The target is a GYD domain-containing protein from Bauldia sp., and the starting design is an 81-residue minibinder.

Target sequence: MIFITQGRYTEHAMEGMLAKPEDRTPALNQLLERAGARLIDAYWTMGESDFLVIVEAENEHEWMKVLALTASTGGLCDLKTMVAISTADGKKAFEGAKALKESFHPAGED

Starting sequence: SNNNGAGAAMFAAFTTDEIDFLIEALDILDEIEEKAEDGELSEESAEELVEEAEELVENAEGDVDEEIKSRVFRLIAAVAQ

Predicted starting complex, target first:
Amino acid sequence: MIFITQGRYTEHAMEGMLAKPEDRTPALNQLLERAGARLIDAYWTMGESDFLVIVEAENEHEWMKVLALTASTGGLCDLKTMVAISTADGKKAFEGAKALKESFHPAGED
Amino acid sequence: SNNNGAGAAMFAAFTTDEIDFLIEALDILDEIEEKAEDGELSEESAEELVEEAEELVENAEGDVDEEIKSRVFRLIAAVAQ
Repeated sequence: MIFITQGRYTEHAMEGMLAKPEDRTPALNQLLERAGARLIDAYWTMGESDFLVIVEAENEHEWMKVLALTASTGGLCDLKTMVAISTADGKKAFEGAKALKESFHPAGED
Repeated sequence: SNNNGAGAAMFAAFTTDEIDFLIEALDILDEIEEKAEDGELSEESAEELVEEAEELVENAEGDVDEEIKSRVFRLIAAVAQ
């Protein structure tokens, strides 16, 4: 399952982003693996949100625990999460609907 | 899929030491959840897990912000009841 999470940094987090430069990748990979998640991509964004992350995870419960924990730090706020599917999976859903419509008459409410 | 340094944007707010602290906090939260699901979260076992969280905060290595420690401890205590 794909999750897209957007959010903002707090003023406190902005101060901490001057933290010493380091390779966070090993620690981040451990945290994501604990949540049954894999990072697809990540962006800094402009406007209403400051960041957007795209993860693949097996279930929403484990990812929501990570979000709740990180929000509780006071470092992040205004977290918004969407569930997404790939365009390939979306195409399969339309192909299934077409096959169902051809089997029934009529199935076109979609 | 590059995320080194700027690494996953979201987590740029945290040092490596803070991420390591959050992993340990997540382990405690998972244990609380498992005991609750198994019907094993007694008043006594909840107190033991809160004590574990106190030790985590006291023994945190490296640069872990005091506000993060305090807020995460309060979350664990609230979840344990």

All structures here are models, and every effect on binding is a prediction computed from them, not a measurement.

The binder's N-terminal loop lays Met10 against target Phe51, Val53, Leu67 and Leu76, Phe11 against target Leu28 and Leu31, and Phe14 against target Thr70, Thr73 and Leu76. Its first helix runs along the target's helices, with binder Asp27, Asp30 and Glu33 forming salt bridges to target Arg34 or Lys65. The binder's third helix covers target Leu69, Ser72 and Thr73. Each mutant is compared with the parent, the best design up to that point.

## Mutant 1: I19F

I19F is predicted to be deleterious. In the binder's first helix, Ile19 rests against target Arg24, Ala27 and Leu31. Phenylalanine keeps these partners and adds Leu28, but binder Phe11 loses target Leu31 and binder Leu22 loses target Thr73. The ring may displace its neighbors, costing more than it gains. The parent stays.

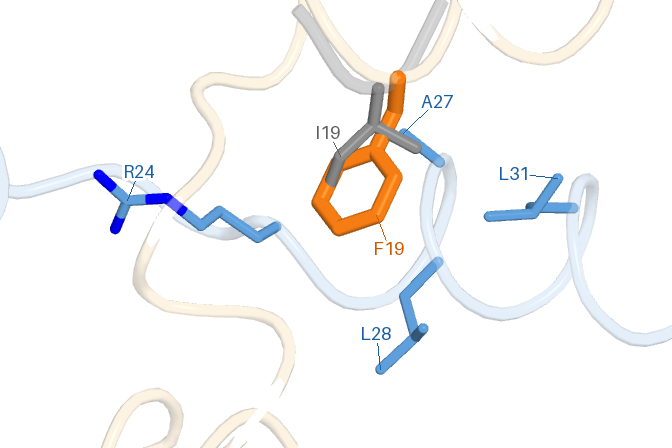
I19F among target Arg24, Ala27, Leu28 and Leu31, with the old side chain gray, the new one orange and target residues blue. In every panel, a dashed line is a polar contact in that particular model; the text counts only contacts that most of the models share.

## Mutant 2: I23T

With I23T, the design is expected to be a stronger binder. Ile23, in the first helix, touches target Gln30 and Leu31, whereas threonine touches Leu31 and Arg34. Binder Leu26 gains target Ala35, and binder Asp27 nestles against target Arg34, although binder Asp30 loses its salt bridge to that arginine. A smaller, more polar residue plausibly lets the helix settle at this partly charged edge. I23T is carried forward.

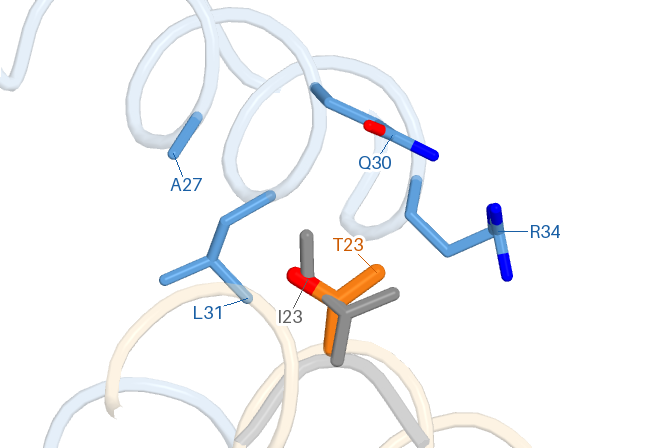
I23T with target Ala27, Gln30, Leu31 and Arg34.

## Mutant 3: M10F/F14L/D65E

M10F/F14L/D65E is predicted to bind much more weakly. All three substitutions lie in binder loops. Phe10 keeps target Phe51 and Val53 but trades Thr70 and Leu76 for Trp63 and Leu67. Leu14 retains the backbone hydrogen bond to target Arg24 and the contact with Thr73, yet also loses Thr70 and Leu76. Glu65 hydrogen-bonds to target His12, which Asp65 only grazes in the parent. Poorer hydrophobic filling is a likely cause, though no substitution is isolated. The parent is retained.

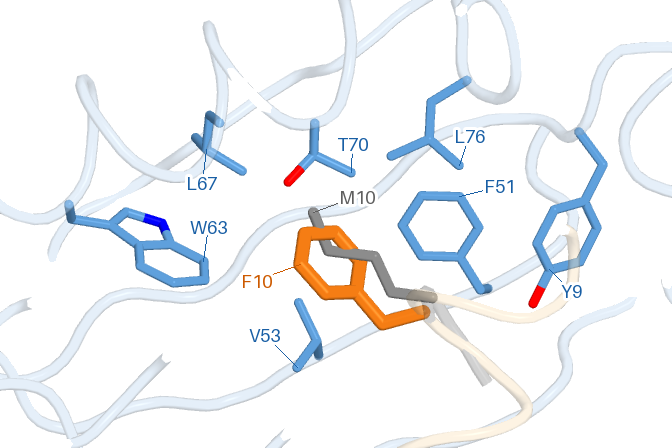
M10F with target Tyr9, Phe51, Val53, Trp63, Leu67, Thr70 and Leu76.

## Mutant 4: A12V/I19Y/L22M

The prediction for A12V/I19Y/L22M is strongly deleterious, and the binder cannot be placed reliably on the target. In the parent, loop residue Ala12 touches target Met17, while in the first helix Ile19 meets target Arg24, Ala27 and Leu31, and Leu22 meets target Leu69 and Thr73. Another ring at position 19 is suspect after I19F, but there are no dependable new contacts to confirm this. None of the substitutions is kept.

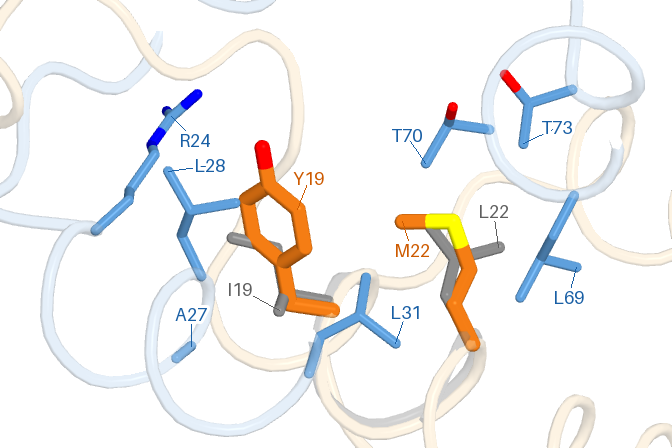
I19Y and L22M with target Arg24, Ala27, Leu28, Leu31, Leu69, Thr70 and Thr73.

## Mutant 5: T15S

T15S is predicted to be neutral. Either residue at this binder loop position only brushes target Glu22 and Arg24, so the methyl group that serine lacks probably contributes little. The parent keeps Thr15.

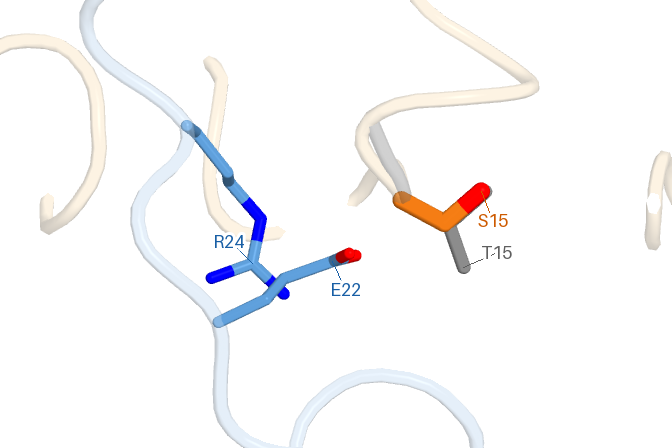
T15S beside target Glu22 and Arg24.

## Mutant 6: E33D

E33D leaves predicted binding about the same. The shorter acid in the binder's first helix preserves the hydrogen bond to target His61 and the salt bridge to Lys65, but sits near the like charge of Glu62. Elsewhere, binder Ala25 gains target Leu69 and binder Asp63 loses a salt bridge to target Lys20. Either acid length appears adequate, and Glu33 stays.

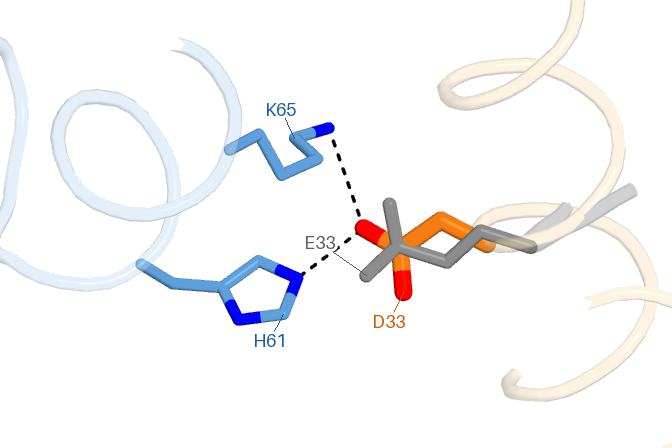
E33D with target His61 and Lys65.

## Mutant 7: M10I/I19Y/E33Q

M10I/I19Y/E33Q is expected to be a far weaker binder, with no trustworthy bound arrangement. It puts a shorter, branched residue at binder position 10, enlarges position 19, and removes the charge that pairs position 33 with target Lys65. Both mutants containing I19Y lose a reliable placement, which suggests crowding there, but each carries other substitutions that could be responsible. The parent is unchanged.

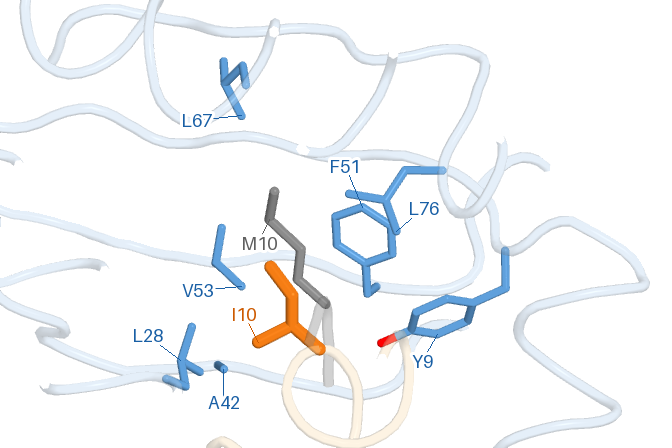
M10I with target Tyr9, Leu28, Ala42, Phe51, Val53, Leu67 and Leu76.

## Mutant 8: F11M/D30N/D65S

F11M/D30N/D65S is predicted to bind more weakly. In the binder's N-terminal loop, Met11 keeps target Leu28 and Leu31 and adds Thr70. In the first helix, Asn30 offers target Lys65 a hydrogen bond in place of a salt bridge, while loop residue Ser65 gives up a faint contact with target His12. Losing the rigid ring or the charge pair could explain the decline, but the effects cannot be separated. The parent remains.

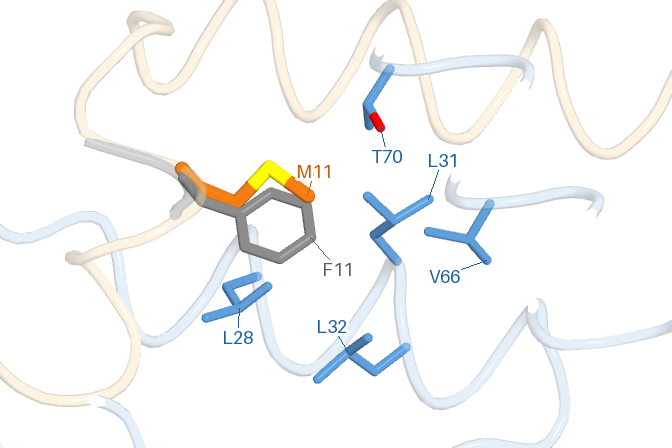
F11M with target Leu28, Leu31, Leu32, Val66 and Thr70.

## Mutant 9: A8G/T15S/L75F

A8G/T15S/L75F is predicted to be beneficial. In the binder's third helix, Phe75 keeps leucine's partners, target Leu69 and Ser72, and extends to Ala68. Loop residue Gly8 skims target Leu28, Leu39, Ala42 and Val53, where alanine skimmed Tyr9, and Ser15 remains peripheral. Binder Ala25 gains target Leu69, while binder Arg71 loses target Ser72.

Since T15S alone is neutral, the gain probably comes from the ring's broader coverage, glycine's flexibility, or both. All three substitutions enter the new parent.

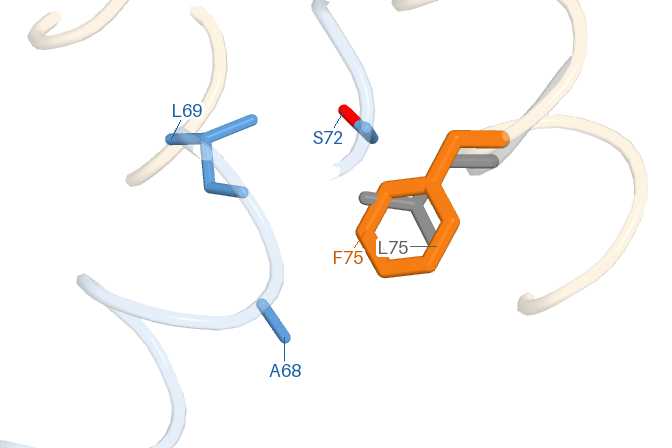
L75F against target Ala68, Leu69 and Ser72.

## Mutant 10: G5A

The predicted effect of G5A is neutral. Gly5, in the binder's N-terminal loop, hovers near target residues Glu22 to Thr25. Ala5 forms backbone hydrogen bonds with target Arg24 and Thr25, and binder Thr16 gains target Ala27. These additions bring no evident benefit, perhaps because the bonds merely replace ones to water. Gly5 stays.

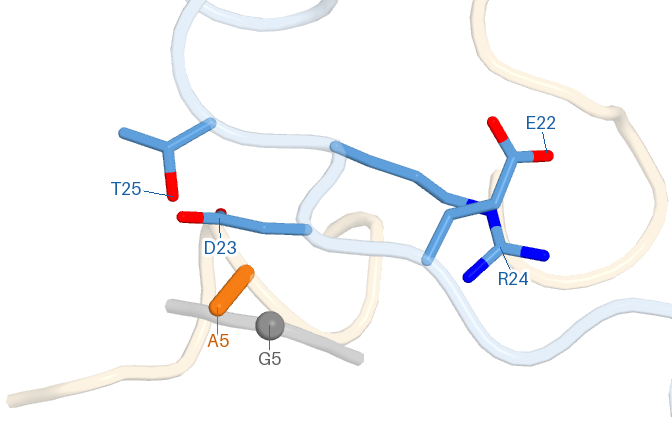
G5A near target Glu22, Asp23, Arg24 and Thr25.

## Mutant 11: T16V

T16V is expected to bind about as well as the parent. At the start of the binder's first helix, Thr16 hydrogen-bonds to target Glu22 through both backbone and side chain. Valine, similar in shape, keeps the backbone bond and leans on target Glu22 and Arg24. The hydroxyl therefore seems dispensable, or is offset by the new packing. The substitution is not adopted.

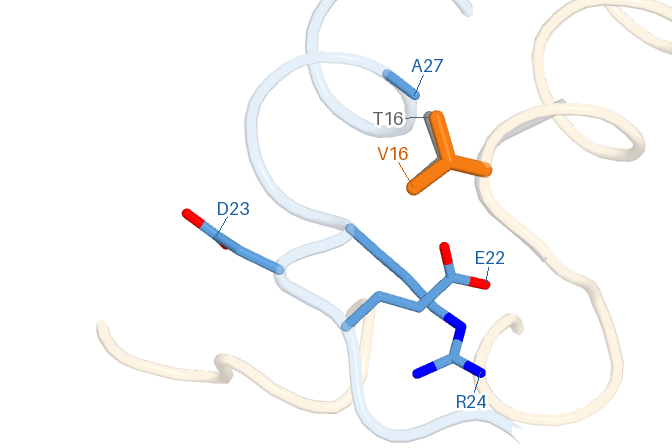
T16V with target Glu22, Asp23, Arg24 and Ala27.

## Mutant 12: T23I

Restoring isoleucine with T23I is predicted to be strongly deleterious. Binder position 23 again touches target Gln30 and Leu31 instead of Leu31 and Arg34. Binder Asp30 recovers its salt bridge to target Arg34, but binder Met10 loses target Thr70. The contacts do not fully explain so large a drop, though its direction supports the preference for threonine in a second background. Thr23 is retained.

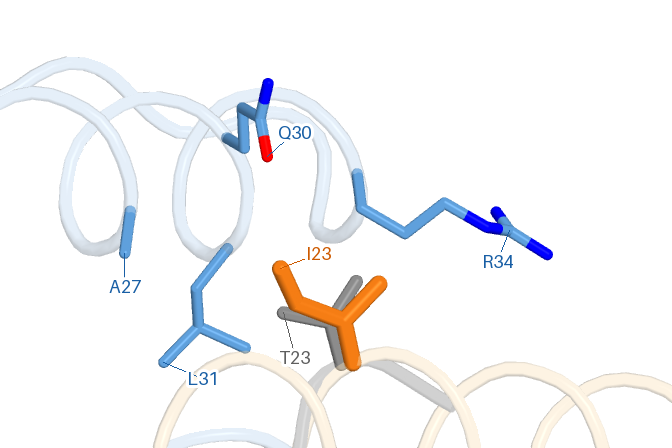
T23I with target Ala27, Gln30, Leu31 and Arg34.

## Mutant 13: T16L/L26Y/R71H

For T16L/L26Y/R71H, predicted binding is much weaker. In the binder's first helix, Leu16 touches target Glu22 and Arg24 but, unlike valine, loses the backbone hydrogen bond as well as the side-chain one. Tyr26 keeps target Ala35 and Leu69, spreads to Leu31, Arg34, Lys65 and Val66, and hydrogen-bonds to Glu62. In the third helix, His71 bonds to the backbone of target Thr73 but loses Gly74.

Tyrosine's wider reach may reflect crowding, and the lost bonds may matter too, but the cause is unresolved. The parent stands.

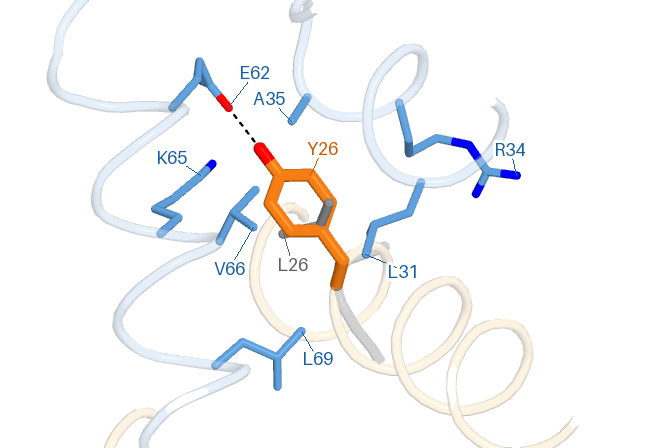
L26Y among target Leu31, Arg34, Ala35, Glu62, Lys65, Val66 and Leu69.

## Mutant 14: N3L

N3L makes no clear difference to predicted binding. Near the binder's N-terminus, Asn3 only grazes target Leu39, Asp41 and Ala42, while leucine settles against Leu39 and Asp41. Added packing on a presumably mobile tail may be worth little. Asn3 stays.

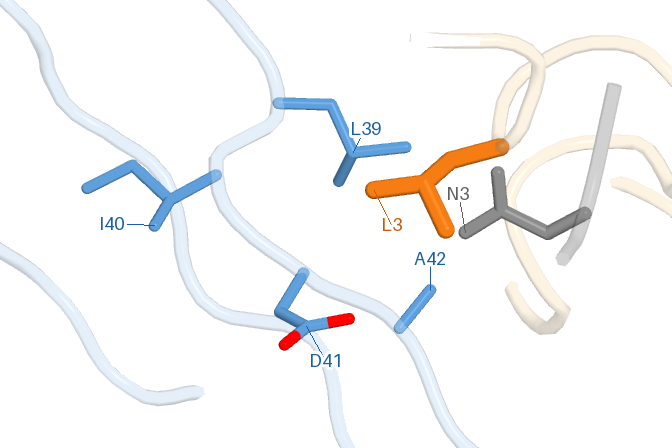
N3L beside target Leu39, Ile40, Asp41 and Ala42.

## Mutant 15: F11Q

F11Q is expected to be a much weaker binder. Binder Phe11 lies against target Leu28, Leu31 and Thr70. Glutamine keeps only Leu28 of these and turns toward target Arg24 and Thr25, hydrogen-bonding to both. Neighboring binder Met10 also loses target Trp63 and Leu67. This single substitution suggests that polar bonds cannot replace the ring's hydrophobic burial, which may also help seat Met10. The parent keeps Phe11.

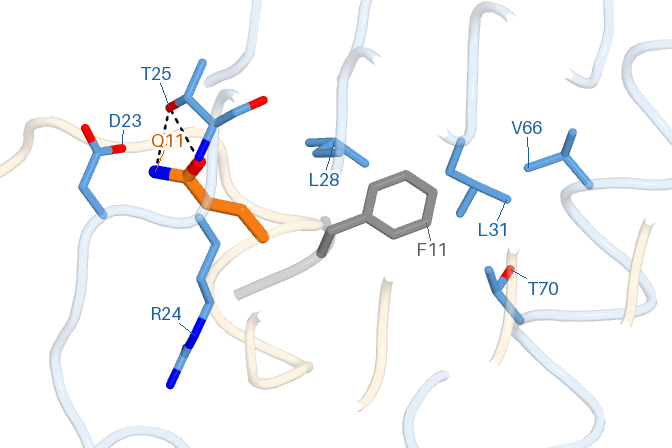
F11Q with target Asp23, Arg24, Thr25, Leu28, Leu31, Val66 and Thr70.

## Mutant 16: M10A/A13P/D20Y

M10A/A13P/D20Y is predicted to bind far more weakly. Binder Met10 fills a pocket formed by target Phe51, Val53, Trp63, Leu67, Thr70 and Leu76, whereas Ala10 lies by target Tyr43 and Trp44 and bonds to Tyr9 through its backbone. Binder Phe11 shifts toward the vacancy and loses target Leu31, and binder Phe14 loses target Leu76.

Binder Pro13 adds target Ala13, Met17 and Leu76 to its Tyr9 contact, and Tyr20 in the first helix firms up aspartate's faint contacts with target Ala27 and Gln30. The loop's rearrangement probably outweighs these gains, though alanine and proline could both contribute to it. Nothing is carried forward.

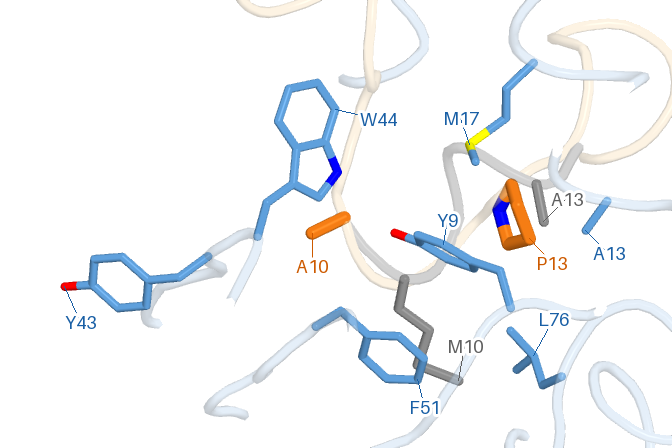
M10A and A13P with target Tyr9, Ala13, Met17, Tyr43, Trp44, Phe51 and Leu76.

## Mutant 17: F11M/F14Q/F75Y

A strongly deleterious effect is predicted for F11M/F14Q/F75Y. Binder Met11 loses target Leu31. Gln14 keeps its backbone bond to target Arg24 but abandons Thr70, Thr73 and Leu76, and binder Met10 loses target Leu67, Thr70 and Leu76. Tyr75 preserves phenylalanine's contacts, so the loop's loss of both rings is the likelier cause. The parent is retained.

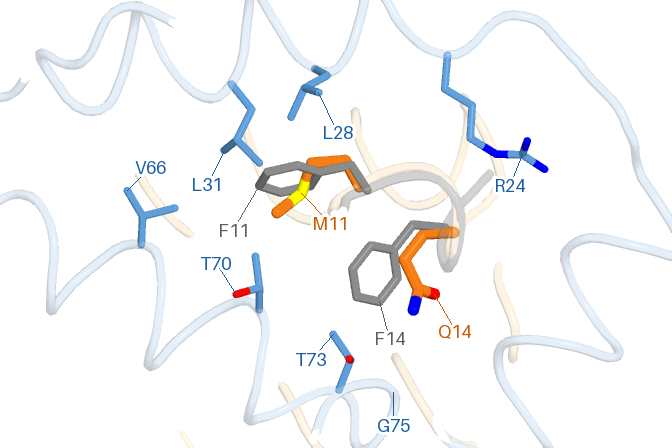
F11M and F14Q with target Arg24, Leu28, Leu31, Val66, Thr70, Thr73 and Gly75.

## The final design

The best design is mutant 9, carrying A8G/T15S/I23T/L75F relative to the start. It is predicted to bind much more tightly than the starting design, and its interface is modeled with confidence.

Final sequence: SNNNGAGGAMFAAFSTDEIDFLTEALDILDEIEEKAEDGELSEESAEELVEEAEELVENAEGDVDEEIKSRVFRFIAAVAQ

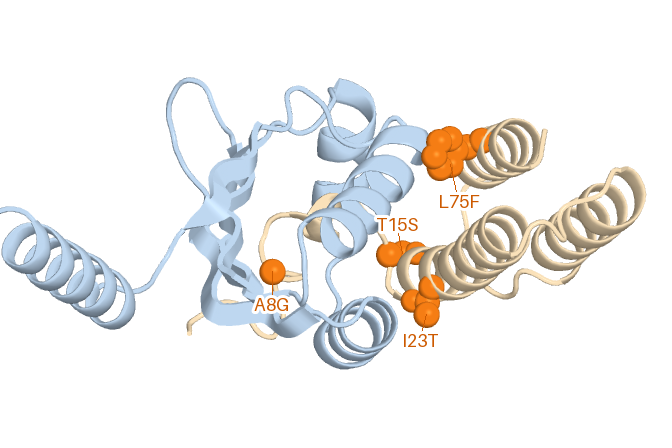
The final complex, with the target pale blue, the binder pale orange and side chains that differ from the start as orange spheres.

## What the target wants

The predictions favor a hydrophobic binder loop, with Met10 reaching into the pocket around target Phe51 and Val53, Phe11 against target Leu28 and Leu31, and Phe14 over target Thr70, Thr73 and Leu76. Every mutant altering one of these three is predicted to be weaker, although only position 11 is tested alone.

In the binder's first helix, they favor isoleucine over a ring at 19 and threonine over isoleucine at 23. The best model also has leucines at 22 and 26 against target Leu69, and acids at 27, 30 and 33 facing target Arg34 and Lys65. Phe75 over target Ala68, Leu69 and Ser72 is favored together with Gly8 and Ser15. Binder positions 3, 5, 15, 16 and 33 tolerate the single substitutions tried.

The predictions argue against polar or smaller residues in the loop's hydrophobic core, against aromatics at 19 and possibly 26, and against adding peripheral contacts at the expense of that core.